Scientist: The target is a DUF559 domain-containing protein from Oceanithermus: MPVPYRKDLVTLARKLRKNPTEPEKKLWFACLRRLKQLKGVKVYRQRPMLDYIVDFELRDAKIVVEIDGDSHYLEEASRTKDAQRDAALAEYGYKVVRFTNEQVMKEAEWVCEVIYRLITERLSV

The starting binder is a nanobody: QVQLQESGGGLVQAGGSLRLSCAASGRTSSIDAMGWFRQAPGKEREFVAAILWFIGLTKYVDSVKGRFTISRDNSKNTVYLEMNSLKPEDTAVYYCGAQVHGDMVVDPPSYYDYWGQGTQVTVSS

This is the structural model for those sequences.
Amino acid sequence: MPVPYRKDLVTLARKLRKNPTEPEKKLWFACLRRLKQLKGVKVYRQRPMLDYIVDFELRDAKIVVEIDGDSHYLEEASRTKDAQRDAALAEYGYKVVRFTNEQVMKEAEWVCEVIYRLITERLSV
Amino acid sequence: QVQLQESGGGLVQAGGSLRLSCAASGRTSSIDAMGWFRQAPGKEREFVAAILWFIGLTKYVDSVKGRFTISRDNSKNTVYLEMNSLKPEDTAVYYCGAQVHGDMVVDPPSYYDYWGQGTQVTVSS
């Protein structure tokens, strides 16, 4: 069942999808674009979910992947907002995982391995 | 809300082995990752190893690869650090850390929300 979303986010989501950041492009091309073929998992970029636009939704595994700036994790206000979003998405069964721009650009293999193993854990029957 | 208790430190001769333990209590269901760090006198706290709780993926600093092994026991909410082929430069206070906010960045100490008291490891020549 799809997660509901504010319909006024659609225009902004399309703009963001057309203008990806360098880390978003790196992660997309390094591993995410092939997940349907390799793992049976559809990936949606810049997806409206509730009141948010998430960087990547891995729908079949119910994973949200976010790429945030390095200072994001050091700020208490950002951690509070993250917790609120995580709780709202968790009510729909979604797990949110976060990586920094630097991790994606410099450690893409680690990032991809984390995502692959999370998919395996969540789709394990 | 999470408490961490390290144990297993001590004095050992070069070439010897030790096994450190870190037991977590409190709100342990929120733990996303646990890691080991070490601090020698006059130095900053250094990343040693980490494990992502749900998927078991591990990361090590290069200087300990092949000698140290991090593992977990989900039933006891405990992580271990098996240290083999110990060298005098491994001498330090070893600290256990835990992350609870979905962060997949395991190397910097600033990404850890809870810390234990530390356990001394001394490797004599």

Numbering each chain sequentially, where do they meet?

Colleague: The binder's CDR2 lies against a target helix bearing Trp110, Val114 and Leu118. CDR3 pairs with a target strand at Arg98 and reaches Tyr73. These structures and all effects on binding are a model's predictions, plausible but unmeasured.

Scientist: Binder Leu57 rests on target Trp110, Glu113, Val114 and Arg117. Would Leu57→Tyr compromise the hold?

Colleague: Yes, it likely would. The variant has no reliable pose, so I can only infer that a rigid ring fits this helix less well than leucine. The starting design remains our baseline.

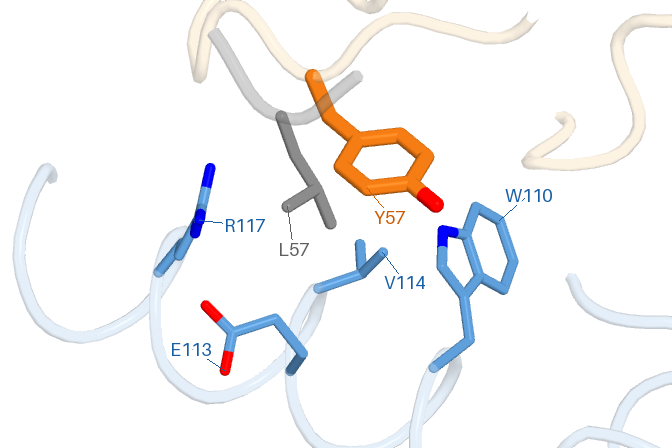
Leu57→Tyr, with the old side chain gray, the new one orange, and target Trp110, Glu113, Val114 and Arg117 blue. Dashes in these pictures mark polar contacts in a single prediction; the discussion ignores those that don't recur across predictions.

Scientist: Binder Ile55 touches target Val114, Arg117 and Leu118. Does Ile55→Tyr improve complementarity?

Colleague: No, predicted binding worsens greatly. The new contacts are uncertain, but tyrosine may be too bulky or polar for this greasy patch.

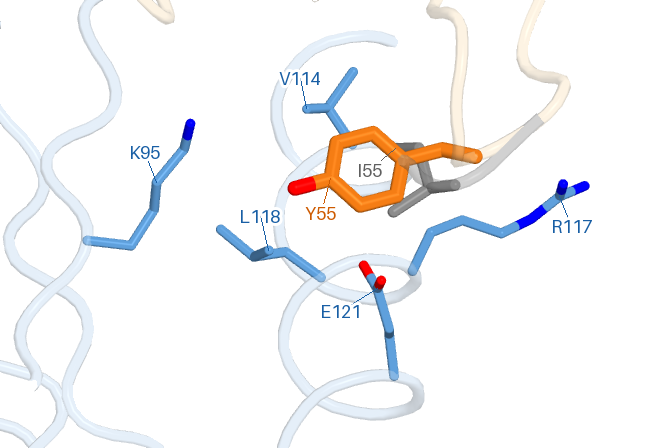
Ile55→Tyr beside target Val114, Arg117 and Leu118.

Scientist: Binder Met104 lies against target Val97, Phe99 and Val114, with backbone hydrogen bonds to Arg98 and Gln103. Does a variant combining Met104→Val with Leu57→Tyr on the helix outperform the baseline?

Colleague: No, it is predicted to underperform badly, with no dependable pose. The loss exceeds that from Leu57→Tyr alone, suggesting that short, branched valine cannot fill methionine's space.

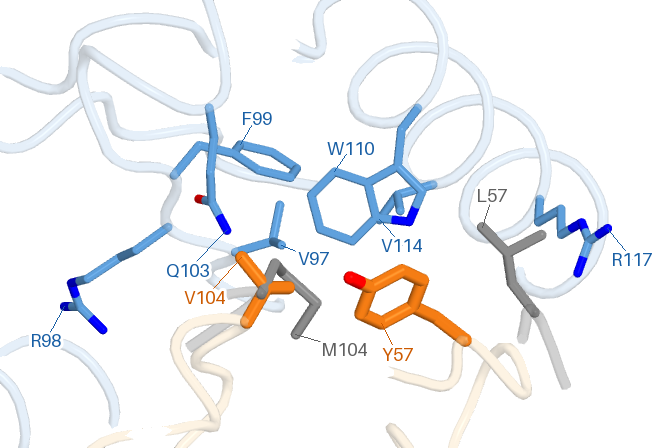
Met104→Val and Leu57→Tyr among target Val97, Phe99, Trp110 and Val114.

Scientist: Binder Leu52 sits against target Trp110 and Val114. Does Leu52→Ser strengthen the hold?

Colleague: No, modelled binding gets much weaker. No clear arrangement emerges, but small, polar serine presumably leaves those hydrophobic residues poorly covered.

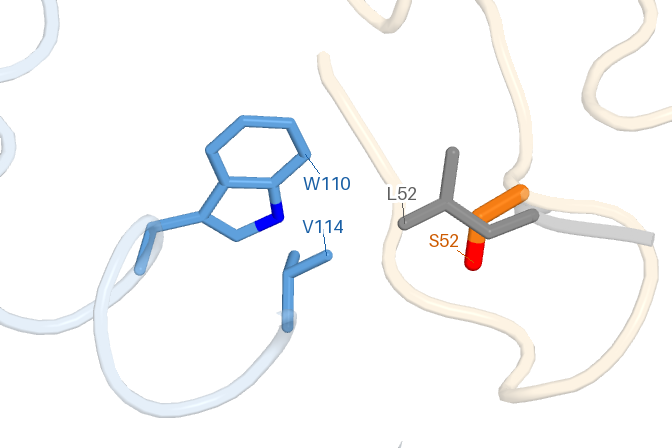
Leu52→Ser beside target Trp110 and Val114.

Scientist: Predict which way affinity moves with Ile55→Arg, replacing the isoleucine against target Val114, Arg117 and Leu118.

Colleague: Downward, probably steeply. The binder's placement becomes uncertain. Arginine may sacrifice hydrophobic contact while bringing positive charge near target Arg117.

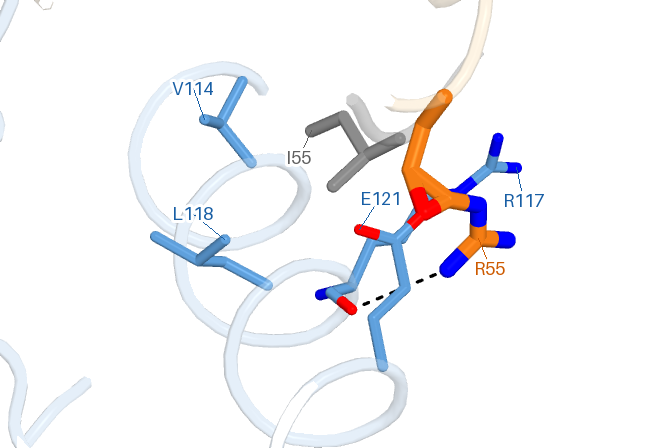
Ile55→Arg near target Val114, Arg117, Leu118 and Glu121.

Scientist: Binder Phe54 grazes target Lys95 and Glu121, and binder Thr58 grazes Trp110. How would binding shift with Phe54→Arg and Thr58→Ser?

Colleague: It would probably stay about the same. Arg54 just brushes target Glu121, and Ser58 brushes Trp110, so there seems little contact to gain or lose. Neither swap is kept.

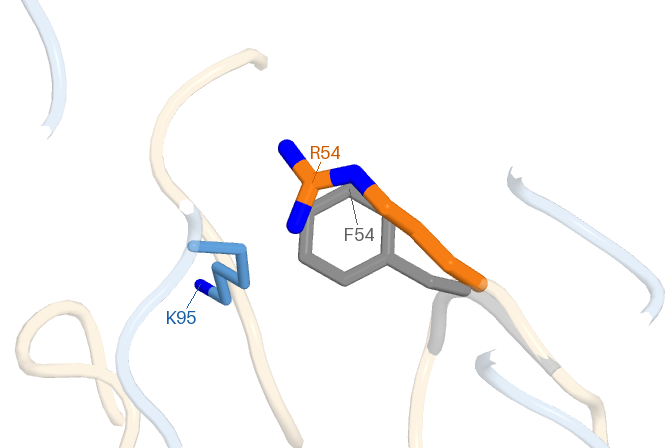
Phe54→Arg beside target Lys95.

Scientist: Binder Gly102 makes a backbone-to-backbone hydrogen bond with target Arg98. Would Gly102→Ser compromise the hold?

Colleague: Unlikely; the predicted hold tightens greatly, and this becomes the baseline. Serine keeps that bond and adds hydrogen bonds to target Asp86 and Arg98, which probably explains the gain.

Nearby, binder His101 trades its backbone bond to target Arg98 for contact with Tyr73. Binder Asp103 now meets target Arg98 but sits near the like-charged Asp68, and binder Asp113 loses a salt bridge to target Arg79.

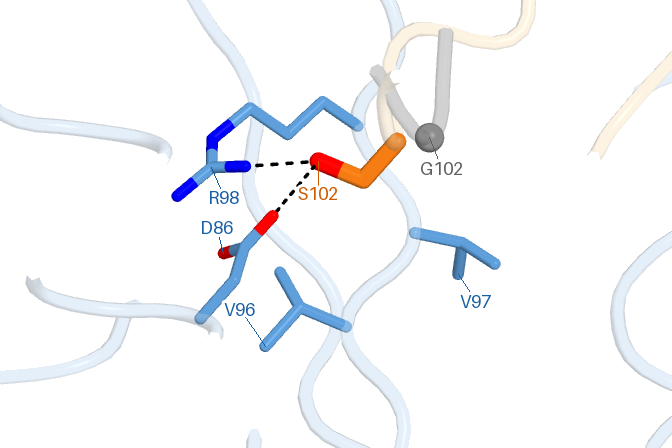
Gly102→Ser with target Asp86, Val96, Val97 and Arg98.

Scientist: Does Leu52→Trp improve complementarity where the leucine meets target Trp110 and Val114?

Colleague: No, computed binding worsens sharply, leaving no trustworthy pose. Since serine also fares poorly, this spot may need both hydrophobicity and moderate size.

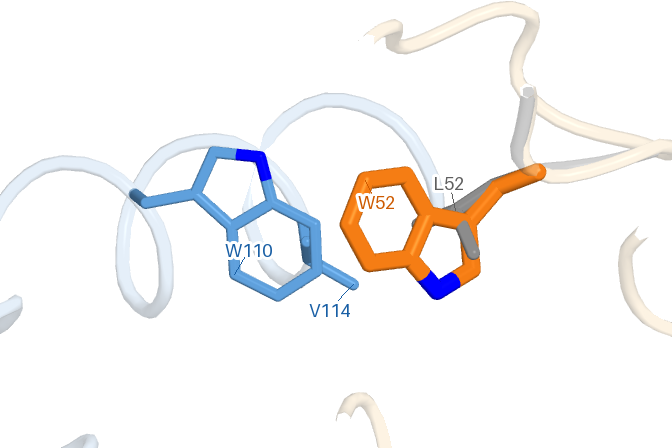
Leu52→Trp, laid onto the earlier design's pose, beside target Trp110 and Val114.

Scientist: Binder Ile55 contacts the target helix, and Ser102 bonds to target Asp86 and Arg98. Is it fair to say that Ile55→His with Ser102→Asp outperforms the baseline?

Colleague: No, it is expected to fall far short, and its contacts are unresolved. Histidine may be too polar for the helix, or aspartate may repel target Asp86. The pair doesn't separate these possibilities.

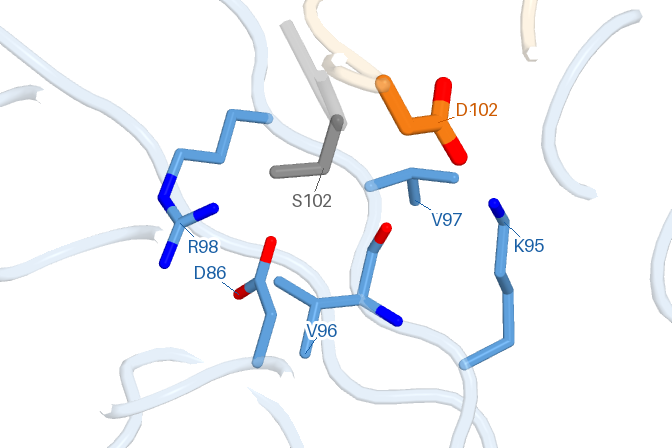
Ser102→Asp, laid onto the earlier design's pose, near target Asp86, Lys95 and Arg98.

Scientist: Binder His101 touches target Tyr73, while binder Asp103 touches Tyr73 and Arg98, close to target Asp68 and Asp82. Do His101→Gly and Asp103→Ser strengthen the hold?

Colleague: No, predicted binding stays roughly where it is. Gly101 makes no lasting contact, while Ser103 still meets target Tyr73. Relief of charge repulsion might offset lost packing, or neither may matter much. The baseline stands.

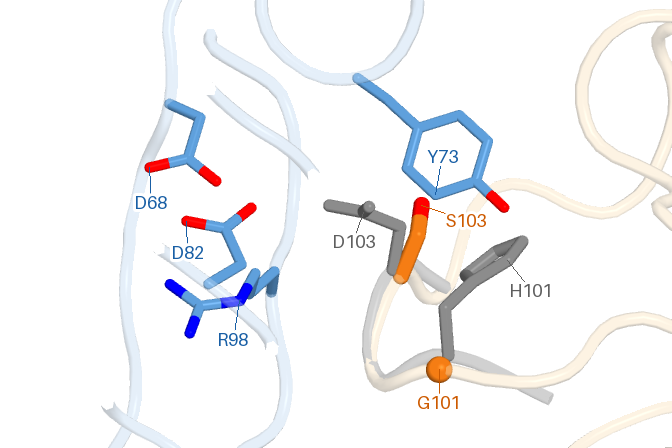
His101→Gly and Asp103→Ser among target Asp68, Tyr73, Asp82 and Arg98.

Scientist: In this baseline, binder Asp113 hydrogen-bonds to target Tyr73. Which direction do you predict for affinity with Asp113→Thr?

Colleague: Downward; it likely drops a long way. Threonine finds no steady partner, binder His101 leaves Tyr73, and Ser102 loses its side-chain bonds to target Asp86 and Arg98. Binder Ser110 gains a backbone bond to target Arg79, apparently too little compensation. The aspartate may help position the whole loop.

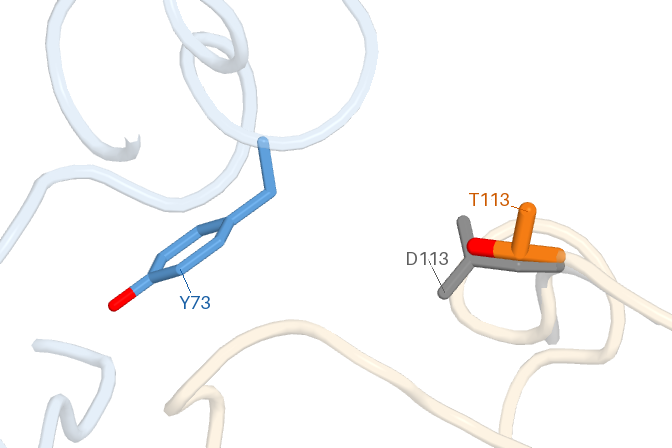
Asp113→Thr beside target Tyr73.

Scientist: How would binding shift with Leu52→Tyr, at the leucine's contact with target Trp110 and Val114?

Colleague: It would likely weaken severely. The pose is again unsettled, and the result fits a space too tight for large aromatic rings.

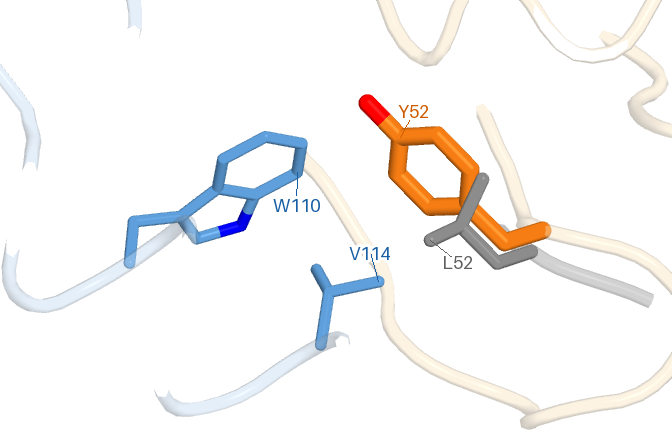
Leu52→Tyr beside target Trp110 and Val114.

Scientist: Binder Asp103 lies on target Tyr73 and Arg98, and Met104 on target Val97, Phe99 and Val114. Would Asp103→Arg with Met104→Leu compromise the hold?

Colleague: Yes, probably by a lot, and no convincing complex emerges. Arginine might suit the target's nearby aspartates yet crowd or repel its Arg98, while branched leucine may fit less well than flexible methionine. Either swap could be responsible.

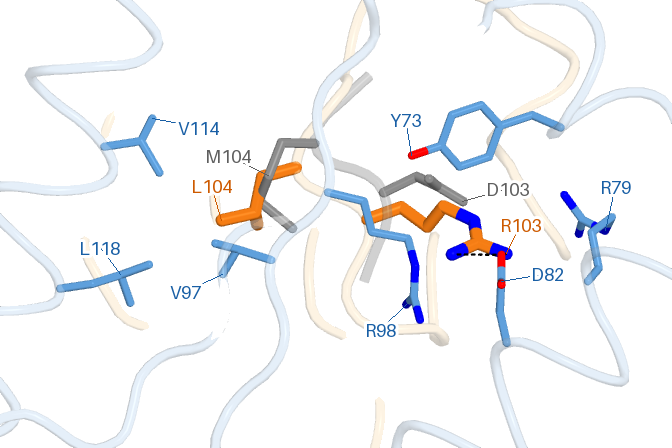
Asp103→Arg and Met104→Leu among target Tyr73, Asp82, Val97, Arg98 and Val114.

Scientist: Binder Leu57 spans the target helix from Trp110 to Arg117, and binder Val105 touches target Gln103. Do Leu57→Val and Val105→Lys improve complementarity?

Colleague: No, modelled binding is much worse, with no reliable contacts to inspect. Valine may lack leucine's reach, though this pair alone cannot assign the loss.

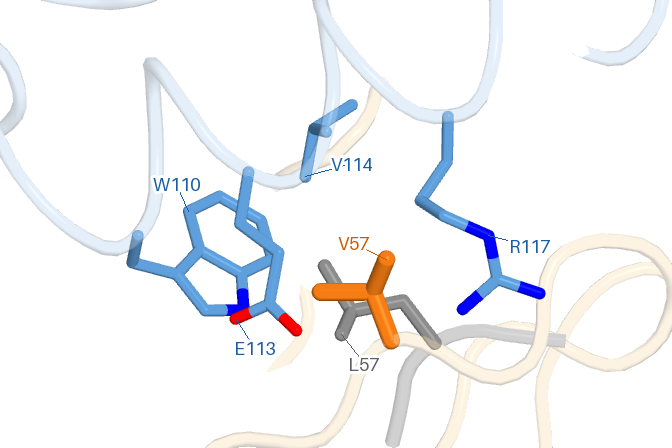
Leu57→Val beside target Trp110, Glu113, Val114 and Arg117.

Scientist: Binder Asp32, in CDR1, forms a salt bridge with target Lys95. Binder Asp103 meets target Tyr73 and Arg98 near Asp68 and Asp82. Is it correct that Asp32→Gln with Asp103→Thr outperforms the baseline?

Colleague: Yes, it is predicted to bind better, so both swaps join the baseline. Gln32 hydrogen-bonds to target Lys95, and Thr103 only skims Tyr73 and Arg98. Removing negative charge beside two target aspartates may help, but the earlier variant with Ser103 also removes it without a net gain. Neither swap can take sole credit.

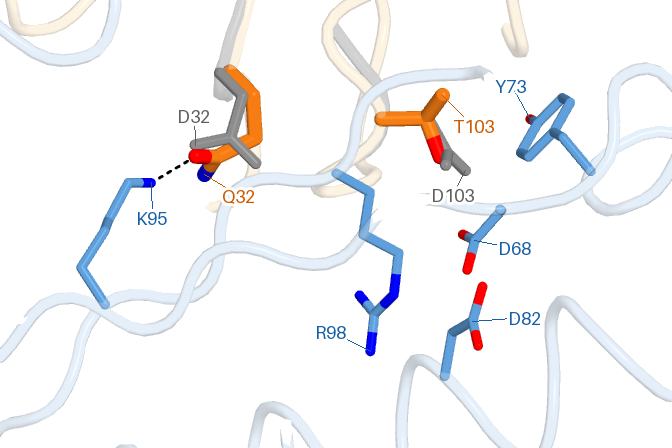
Asp32→Gln and Asp103→Thr with target Asp68, Tyr73, Asp82, Lys95 and Arg98.

Scientist: Does Val105→Lys alone, replacing the valine against target Gln103, strengthen the hold?

Colleague: Yes, predicted binding strengthens, and the swap is kept. Lysine rests on the same Gln103, so the contacts don't explain the gain. Longer-range attraction to target Glu102 is one possibility. The result points to Leu57→Val as the trouble in the earlier pair, although the baseline differs.

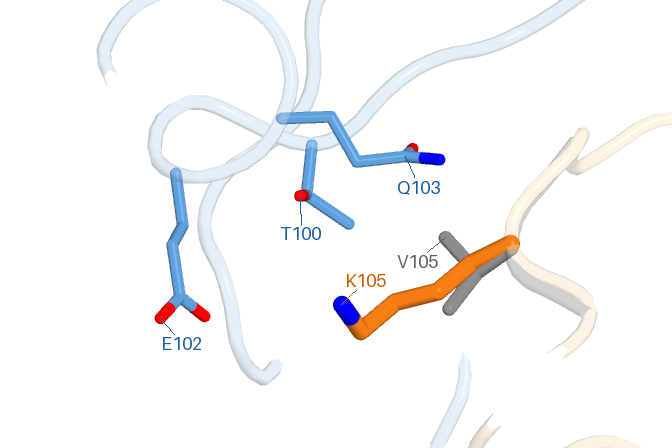
Val105→Lys near target Thr100, Glu102 and Gln103.

Scientist: Which design comes out best overall?

Colleague: The one carrying Asp32→Gln, Gly102→Ser, Asp103→Thr and Val105→Lys. It has a confidently modelled interface and is predicted to bind far better than the start: QVQLQESGGGLVQAGGSLRLSCAASGRTSSIQAMGWFRQAPGKEREFVAAILWFIGLTKYVDSVKGRFTISRDNSKNTVYLEMNSLKPEDTAVYYCGAQVHSTMKVDPPSYYDYWGQGTQVTVSS

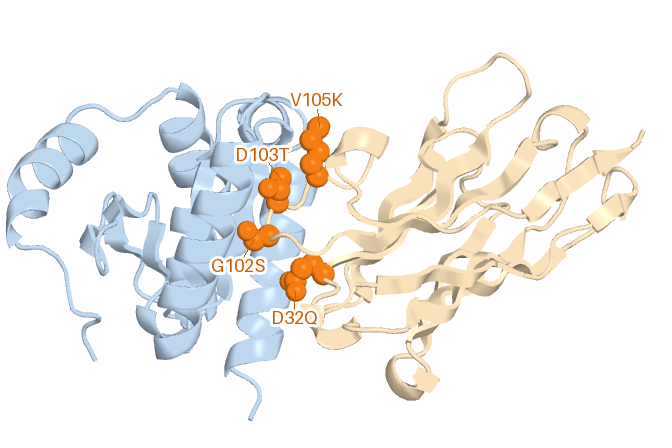
The final complex, with the target pale blue, the binder pale orange and side chains that differ from the start as orange spheres.

Scientist: So what does this target want from a binder?

Colleague: The predictions favor medium-sized aliphatic side chains against its helix: binder Leu52, Ile55 and Leu57. Along its strand, they favor backbone pairing with target Arg98, a small hydroxyl at binder position 102 for target Asp86 and Arg98, and probably methionine at binder position 104, though that is only changed in pairs. Binder Asp113 appears to steady CDR3 through target Tyr73. Lysine is favored at binder position 105, as are neutral polar residues at 32 and 103, taken together.

They argue against aromatic rings at binder positions 52, 55 and 57, serine at 52, arginine at 55 and threonine at 113, and probably against shortening Leu57 or Met104 to valine.